# Review of a minibinder series against a carboxymuconolactone decarboxylase family protein

The target was a bacterial protein of the carboxymuconolactone decarboxylase family, or possibly one domain of it.

Target sequence: MQMQNTPNPQSSAGQQAFGDIAPKLAQLSDAVLFDDVWQRPELGARERSLITVAALVALNRLEQLPFHLQLAQRNGVSREQLAELITHLAFYAGWPAAASAVARLREMEE

The site was mostly helical. A largely nonpolar stretch ran from Phe91 to Ala99 and included Trp95, Pro96 and the loop residue Gly94. The rest was more polar, mixing Asn60, Ser100, Arg104, Arg106 and Glu107 with Leu62, Val102 and Ala103.

Starting minibinder, 93 residues: SKRLLREIRKAGEPIMADVMNESAKKDGKLTPEVIEELIELMKEAMEEISEYYISSGDPNAVENLIIHFANMMGMTVDEFVAALEARGVDLNQ

Binder Val19 and Met20 in helix 1 rested on target Pro96, while binder Met42 in helix 2 and Met72 in helix 3 met target Trp95. A binder loop carrying Asp27, Lys29 and Leu30 lay along the target helix between Ala99 and Glu107.

All structures and effects on binding are a prediction model's estimates, and none was measured. Each candidate was made from the template, meaning the best design at that point, and every change refers to the binder.

Candidate 1. K29R/L41M changed binder Lys29, which lay against target Arg104 and formed a salt bridge with Glu107, and binder Leu41, which grazed target Trp95. With both in place, the binder was predicted to roughly match the template, and neither was kept. Arg29 preserved the bridge and reached target Ala103, and Met41 settled against the tryptophan. Any gain may have been offset by the new arginine's closeness to the like charge of target Arg104.

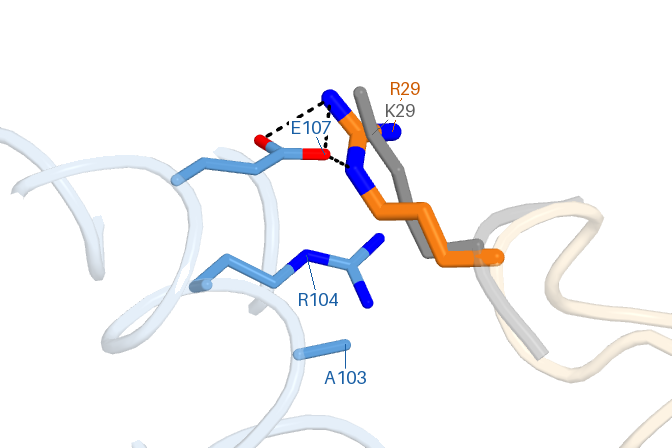
K29R beside target Ala103, Arg104 and Glu107, with the old side chain gray, the new one orange and target residues blue. Here and below, any dashes link polar atoms that lie close in one sampled model; a bond that most other predictions lack is treated as absent in the text.

Candidate 2. S23Q replaced a helix 1 serine that only brushed target Pro96. The variant showed far better predicted binding and became the template. Gln23 hydrogen-bonded to target Asn60 and Ser100 and lay against Pro96, probably because its longer side chain reached partners that serine could not. Binder Met20, Leu30 and Leu38 also gained contacts with target Trp95, Ser100 and Ala99, respectively.

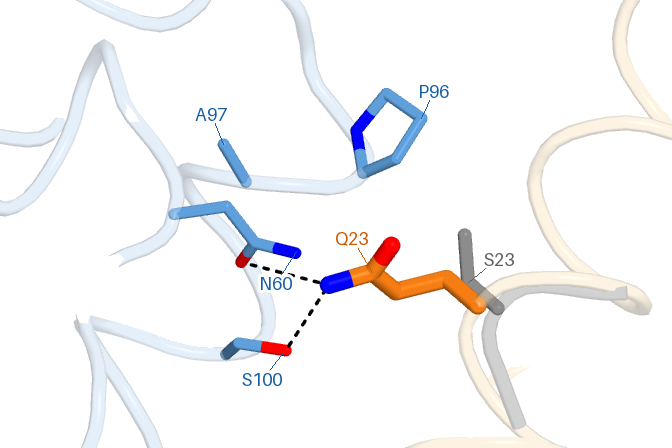
S23Q with target Asn60, Pro96, Ala97 and Ser100.

Candidate 3. Q23A/D27N altered that glutamine, bonded to target Asn60 and Ser100, and binder Asp27, which hydrogen-bonded to the same serine and paired with target Arg104. Against the template, modelled binding was far weaker, and the candidate was dropped. No reliable bound arrangement emerged. Alanine cannot make side-chain hydrogen bonds and asparagine has no charge, so either change could have undone this polar network.

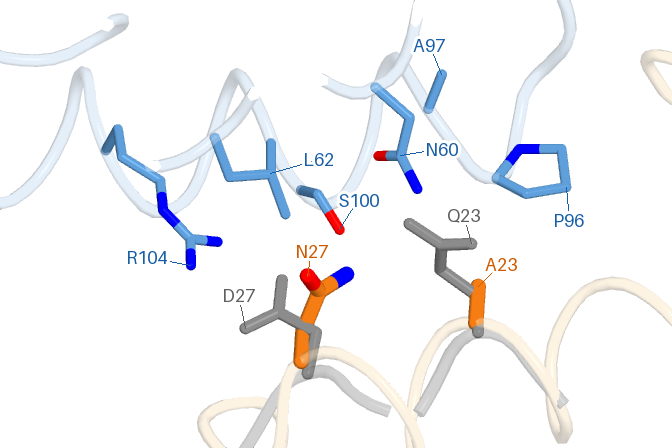
Q23A/D27N overlaid on the template's pose, with target Asn60, Leu62, Pro96, Ala97, Ser100 and Arg104.

Candidate 4. D27E/L30Q lengthened the acid that engaged target Ser100 and Arg104 and replaced the loop leucine resting on target Ala99 and Ser100. Predicted affinity turned out much lower, so the template stood. The binder could not be placed with confidence. Retaining the negative charge was not enough here: glutamate may have overreached, or glutamine may have suited the leucine's nonpolar contact poorly.

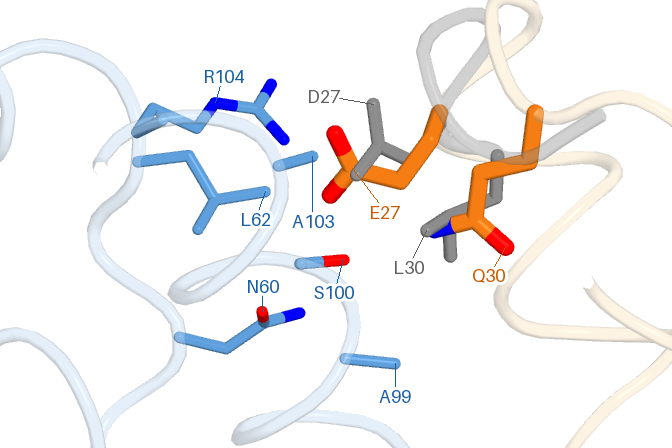
D27E/L30Q overlaid on the template's pose, with target Asn60, Leu62, Ala99, Ser100, Ala103 and Arg104.

Candidate 5. D27Q/N71M neutralized the partner of target Ser100 and Arg104 and changed binder Asn71 in helix 3, whose backbone hydrogen-bonded to that of target Gly94. In simulations of the complex, the variant bound far less favorably than the template and was set aside. Its position on the target was uncertain. A backbone bond need not depend on the side chain, which made the missing charge the likelier cause, although Met71 could have contributed.

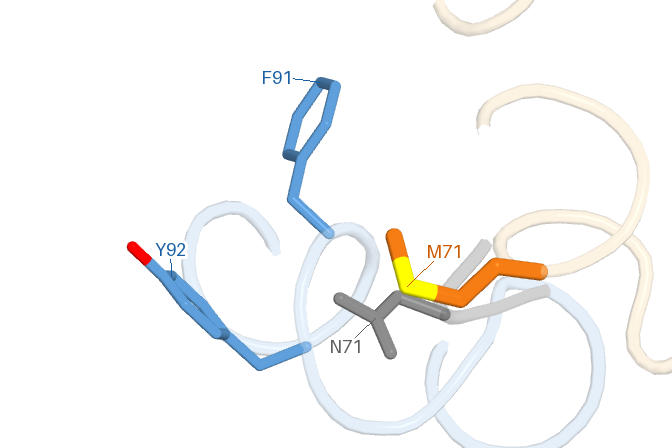
N71M with target Phe91 and Tyr92.

Candidate 6. K29G/V81I removed the lysine side chain beside target Arg104 and Glu107 and enlarged a helix 4 valine that had no consistent target contact. The modelled interaction lost strength against the template, which was retained. Gly29 only skimmed target Ala103, and binder Ile81 still made no lasting contact. Loss of the salt bridge, perhaps with a looser loop, was a plausible explanation.

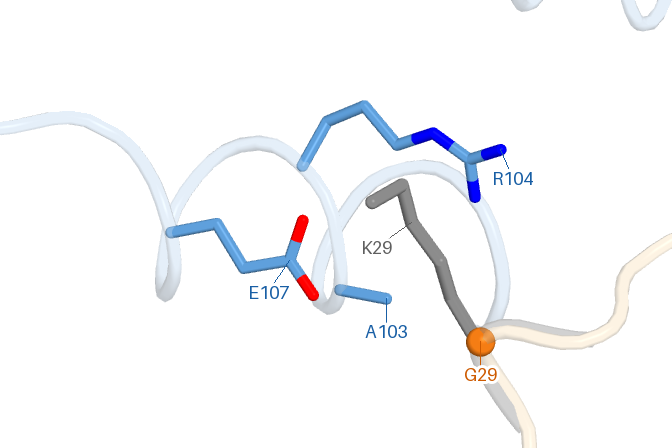
K29G with target Ala103, Arg104 and Glu107.

Candidate 7. L38Q/M73T changed a helix 2 leucine that sat on target Ala99 and a helix 3 methionine at the fringe of target Gly94 and Pro96. With these in place, the binder was predicted to outbind the template, and both were carried forward. Gln38 hydrogen-bonded to target Trp95, while binder Thr73 stayed peripheral. Binder Ala45 gained contact with target Phe91 and Trp95, and binder Leu30 drew away from target Ser100. A partner for the tryptophan's ring NH may have helped, but neither change was tested alone.

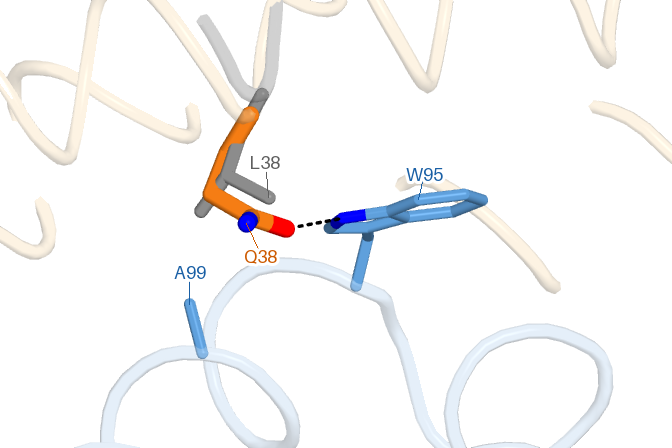
L38Q with target Trp95 and Ala99.

Candidate 8. L30R/L41H replaced two leucines, the first against target Ala99 and the second by now against target Trp95. The variant showed much poorer predicted binding and was discarded. There was no dependable complex to inspect. A long charged group and a polar ring could each have been hard to accommodate at these nonpolar contacts.

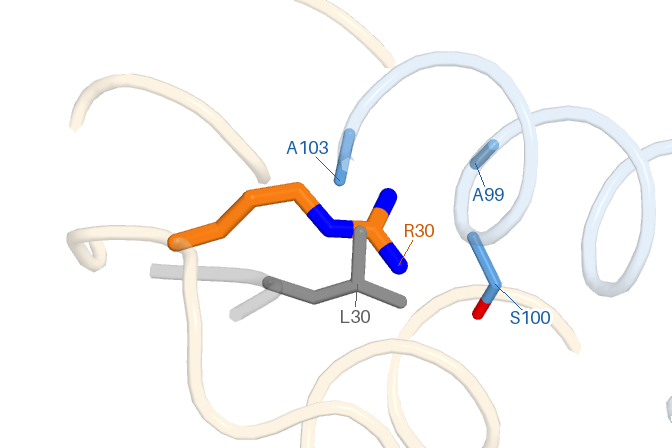
L30R overlaid on the template's pose, with target Ala99, Ser100 and Ala103.

Candidate 9. M20V/V34L shortened the methionine lying across target Trp95 and Pro96 and enlarged a helix 2 valine that scarcely reached target Arg106. Compared with the template, computed binding was weaker, and neither change was kept. Leu34 found target Ala103, but Val20 hardly met the two rings, and binder Asp27 lost a contact with target Leu62. Valine was probably too short to fill the methionine's place, though the pairing left this unproven.

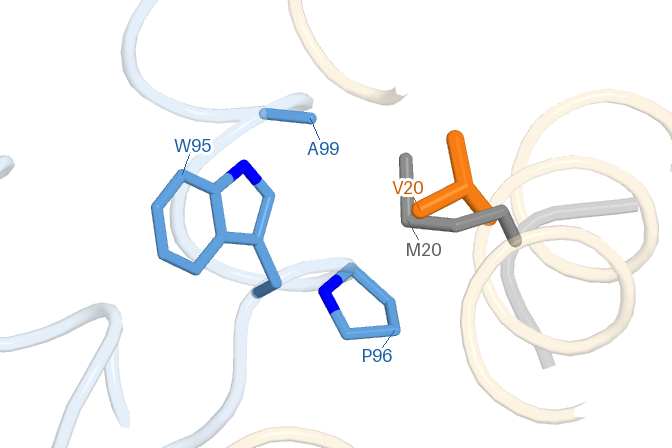
M20V with target Trp95, Pro96 and Ala99.

Candidate 10. L41M, this time alone, replaced the helix 2 leucine against target Trp95. Predicted affinity turned out essentially unchanged, and the template stayed. Met41 touched the tryptophan only lightly, which suggested that close packing from this position contributed little.

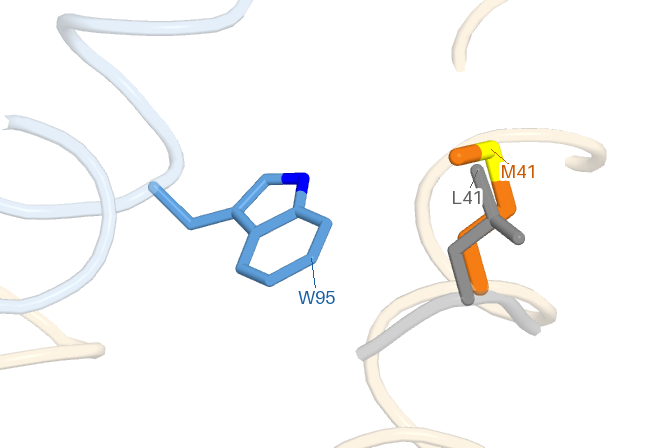
L41M with target Trp95.

Candidate 11. L41I exchanged the same leucine on target Trp95 for its isomer. In simulations, the variant bound about as favorably as the template and was not adopted. Ile41 maintained contact with the tryptophan, while binder Ala45 lost its own. The position seemed tolerant of nonpolar side chains of about leucine's size.

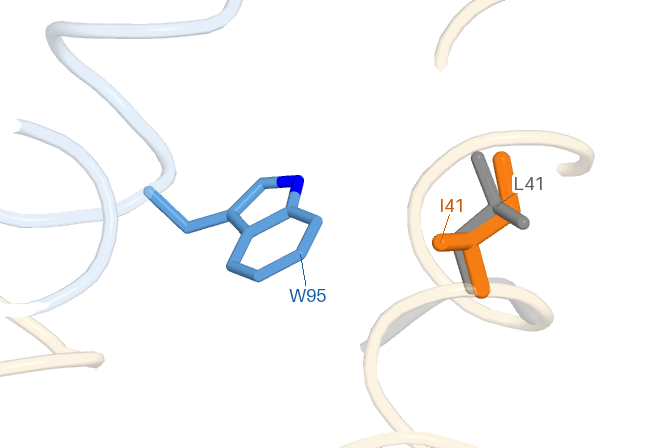
L41I with target Trp95.

Candidate 12. K29L/L41I repeated that change near target Trp95 and replaced the lysine that lay on target Arg104 and paired with Glu107. The modelled interaction lost a great deal of strength, leaving the template in place. No trustworthy placement was found. Since L41I alone had been neutral, K29L was the probable cause, presumably because it removed the salt bridge and set a hydrophobic group among charged residues.

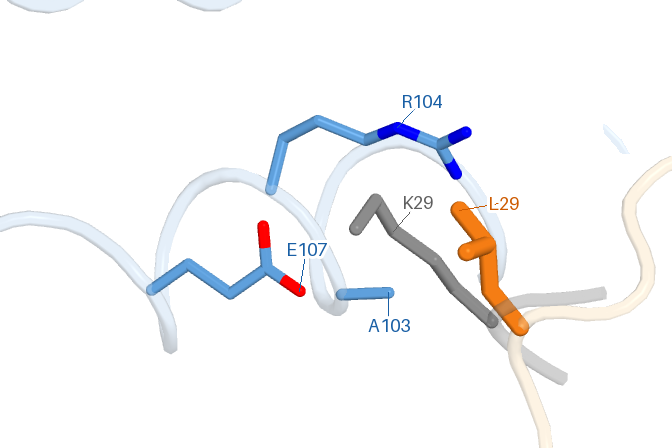
K29L overlaid on the template's pose, with target Ala103, Arg104 and Glu107.

Candidate 13. D27V/L41F changed the aspartate that contacted target Leu62, Ser100 and Arg104, along with the leucine on target Trp95. With this pair in place, the binder was predicted to underperform the template by a wide margin and went no further. Its binding geometry remained unresolved. Valine could supply neither the hydrogen bond nor the salt bridge, and phenylalanine may have crowded the tryptophan.

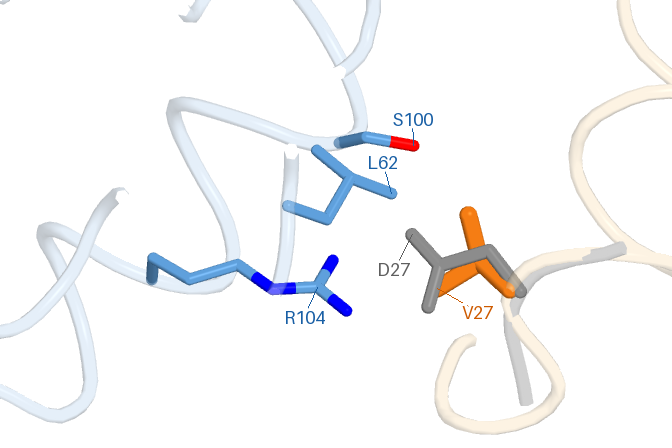
D27V overlaid on the template's pose, with target Leu62, Ser100 and Arg104.

Candidate 14. V34F/M42A made two changes in helix 2, at the valine just within reach of target Arg106 and the methionine against target Trp95. The variant showed better predicted binding and became the template. Phe34 spread across target Ala99, Val102 and Arg106, while Ala42 still contacted the tryptophan. The new ring plausibly covered surface that valine had left open, but the smaller residue at binder position 42 may also have eased the fit.

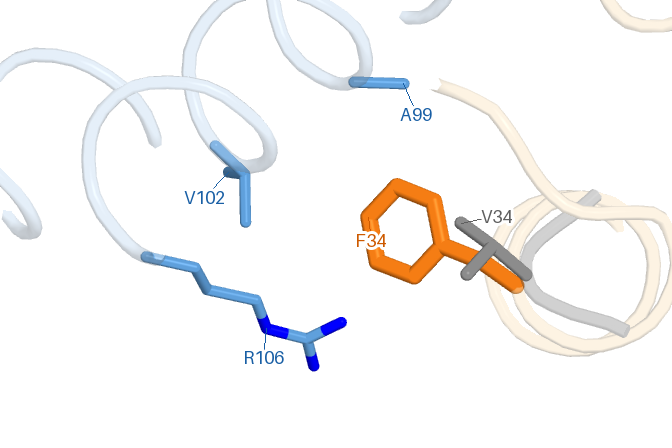
V34F with target Ala99, Val102 and Arg106.

Candidate 15. D27Q/F34V replaced the aspartate at target Leu62, Ser100 and Arg104 and took the ring off target Ala99, Val102 and Arg106. Relative to the template, predicted binding was weaker, and the pair was rejected. Gln27 still touched target Leu62 and hydrogen-bonded to Arg104, but the salt bridge and the serine bond were gone. Binder Val34 made no stable contact. Losses at either position could have explained the decline.

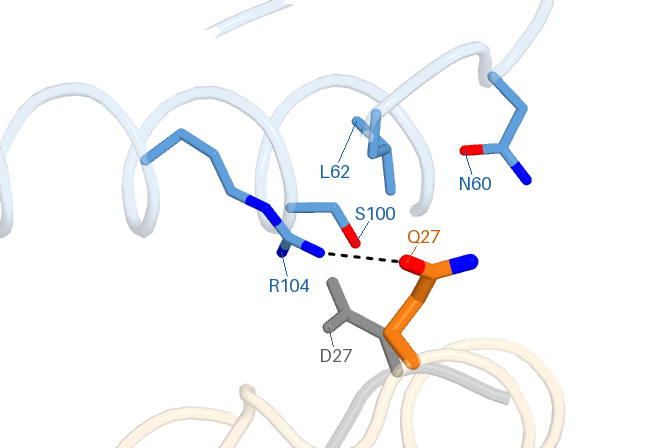
D27Q with target Asn60, Leu62, Ser100 and Arg104.

Candidate 16. M20V/F34E changed the methionine on target Trp95 and Pro96 and the phenylalanine over target Ala99, Val102 and Arg106. Computed affinity turned out lower, so the template was kept. Of those partners, Val20 retained only the proline and Glu34 only the arginine, now with a salt bridge. Binder Leu30 and Gln38 picked up target Ala103 and Ala99, respectively, while binder Lys29 lost its packing against target Glu107. The added charge pair apparently did not repay the lost nonpolar contact.

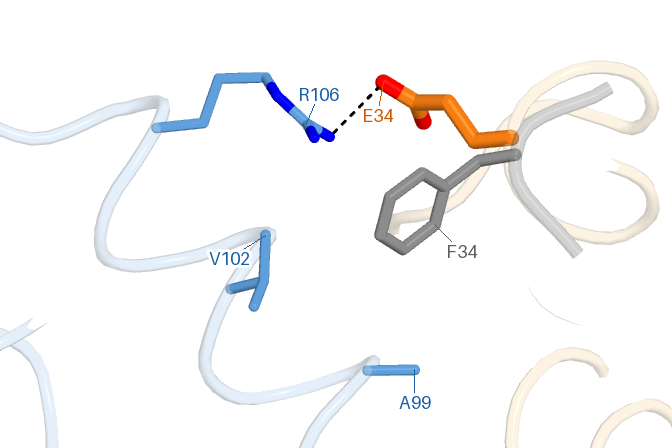
F34E with target Ala99, Val102 and Arg106.

Candidate 17. L41F alone replaced a leucine that, in this template, made only glancing contact with target Trp95. In simulations, the variant bound far less favorably than the template and was dropped. No well-defined complex was available to show why. As methionine and isoleucine had been tolerated earlier, the rigid, bulkier ring may have obstructed the tryptophan or disturbed the binder's own helices.

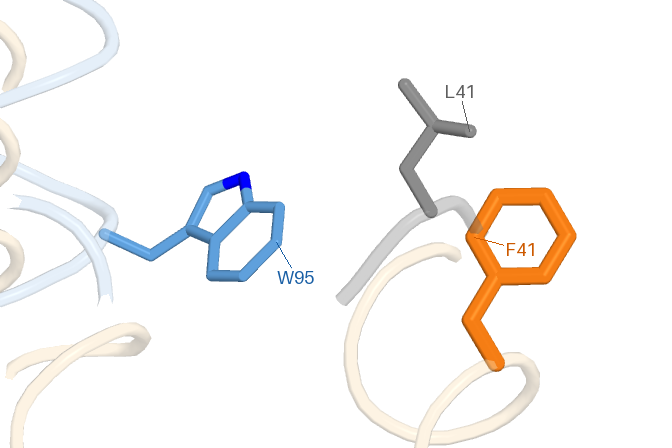
L41F overlaid on the template's pose, with target Trp95.

Candidate 18. N71S shortened the asparagine that leaned on target Tyr92 and shared a backbone hydrogen bond with target Gly94. The modelled interaction kept about the strength of the template, which remained in use. Ser71 made both contacts, consistent with a role that rested mainly on the backbone, though this did not show that larger residues would fit.

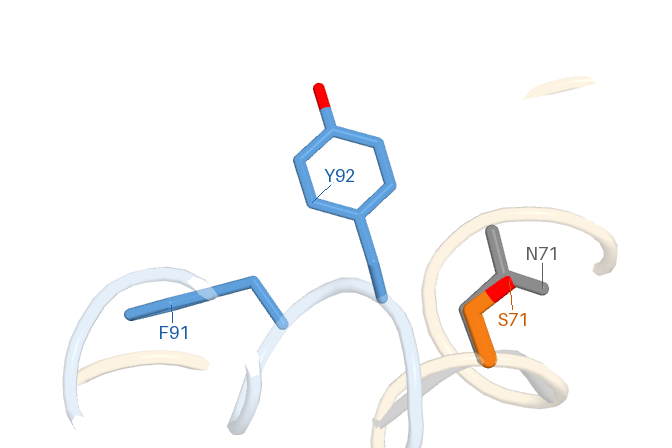
N71S with target Phe91 and Tyr92.

Candidate 19. G74N added a side chain to a loop glycine at the edge of target Ala93 and Gly94. With it in place, the binder was predicted to roughly match the template, and the change was not kept. Asn74 was just as marginal to the interface and apparently found no useful partner.

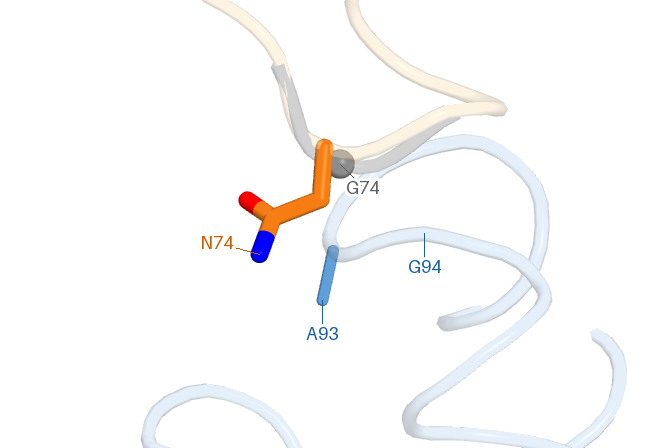
G74N with target Ala93 and Gly94.

The best design overall was candidate 14, which carried S23Q/V34F/L38Q/M42A/M73T. It was predicted to bind far better than the starting design, and its interface was modelled with confidence.

Final sequence: SKRLLREIRKAGEPIMADVMNEQAKKDGKLTPEFIEEQIELAKEAMEEISEYYISSGDPNAVENLIIHFANMTGMTVDEFVAALEARGVDLNQ

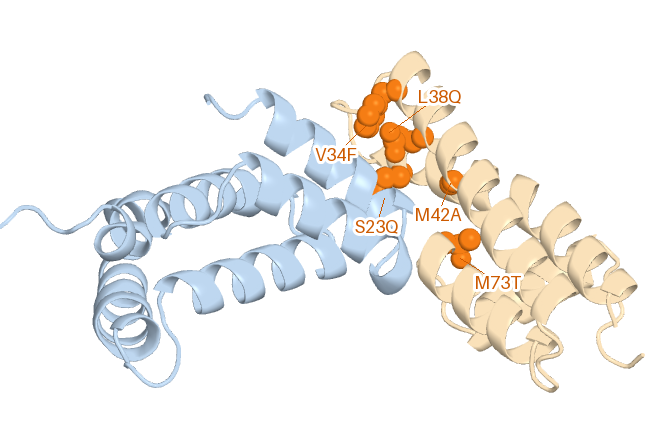
The whole final complex, with the target pale blue, the binder pale orange and side chains that differ from the start as orange spheres.

On the nonpolar side of the site, the predictions favored enclosing target Trp95 and Pro96. Binder Met16, Met20, Ala42, Ala45 and Met72 surrounded the tryptophan, with Gln38 supplying a hydrogen bond, and binder Val19 and Met20 covered the proline. Binder Ala45, Ile49 and Met72 met target Phe91, while the backbone at binder positions 71 and 72 bonded to target Gly94 and Trp95. An aromatic ring at binder position 34 appeared to suit target Ala99, Val102 and Arg106, although its support, like that for Gln38, came from paired changes.

On the polar side, the clearest preference was for glutamine at binder position 23, long enough to reach target Asn60 and Ser100. The predictions also favored aspartate at binder position 27, facing target Ser100 and Arg104, a positive side chain at 29 for target Glu107, and leucine at 30 over target Ala99.

They argued most directly against phenylalanine at binder position 41 and leucine at 29. Every candidate that replaced binder Met20, Asp27 or Leu30 also had weaker predicted binding, though always alongside a second change. Methionine or isoleucine at 41, serine at 71 and asparagine at 74 were tolerated without predicted gain.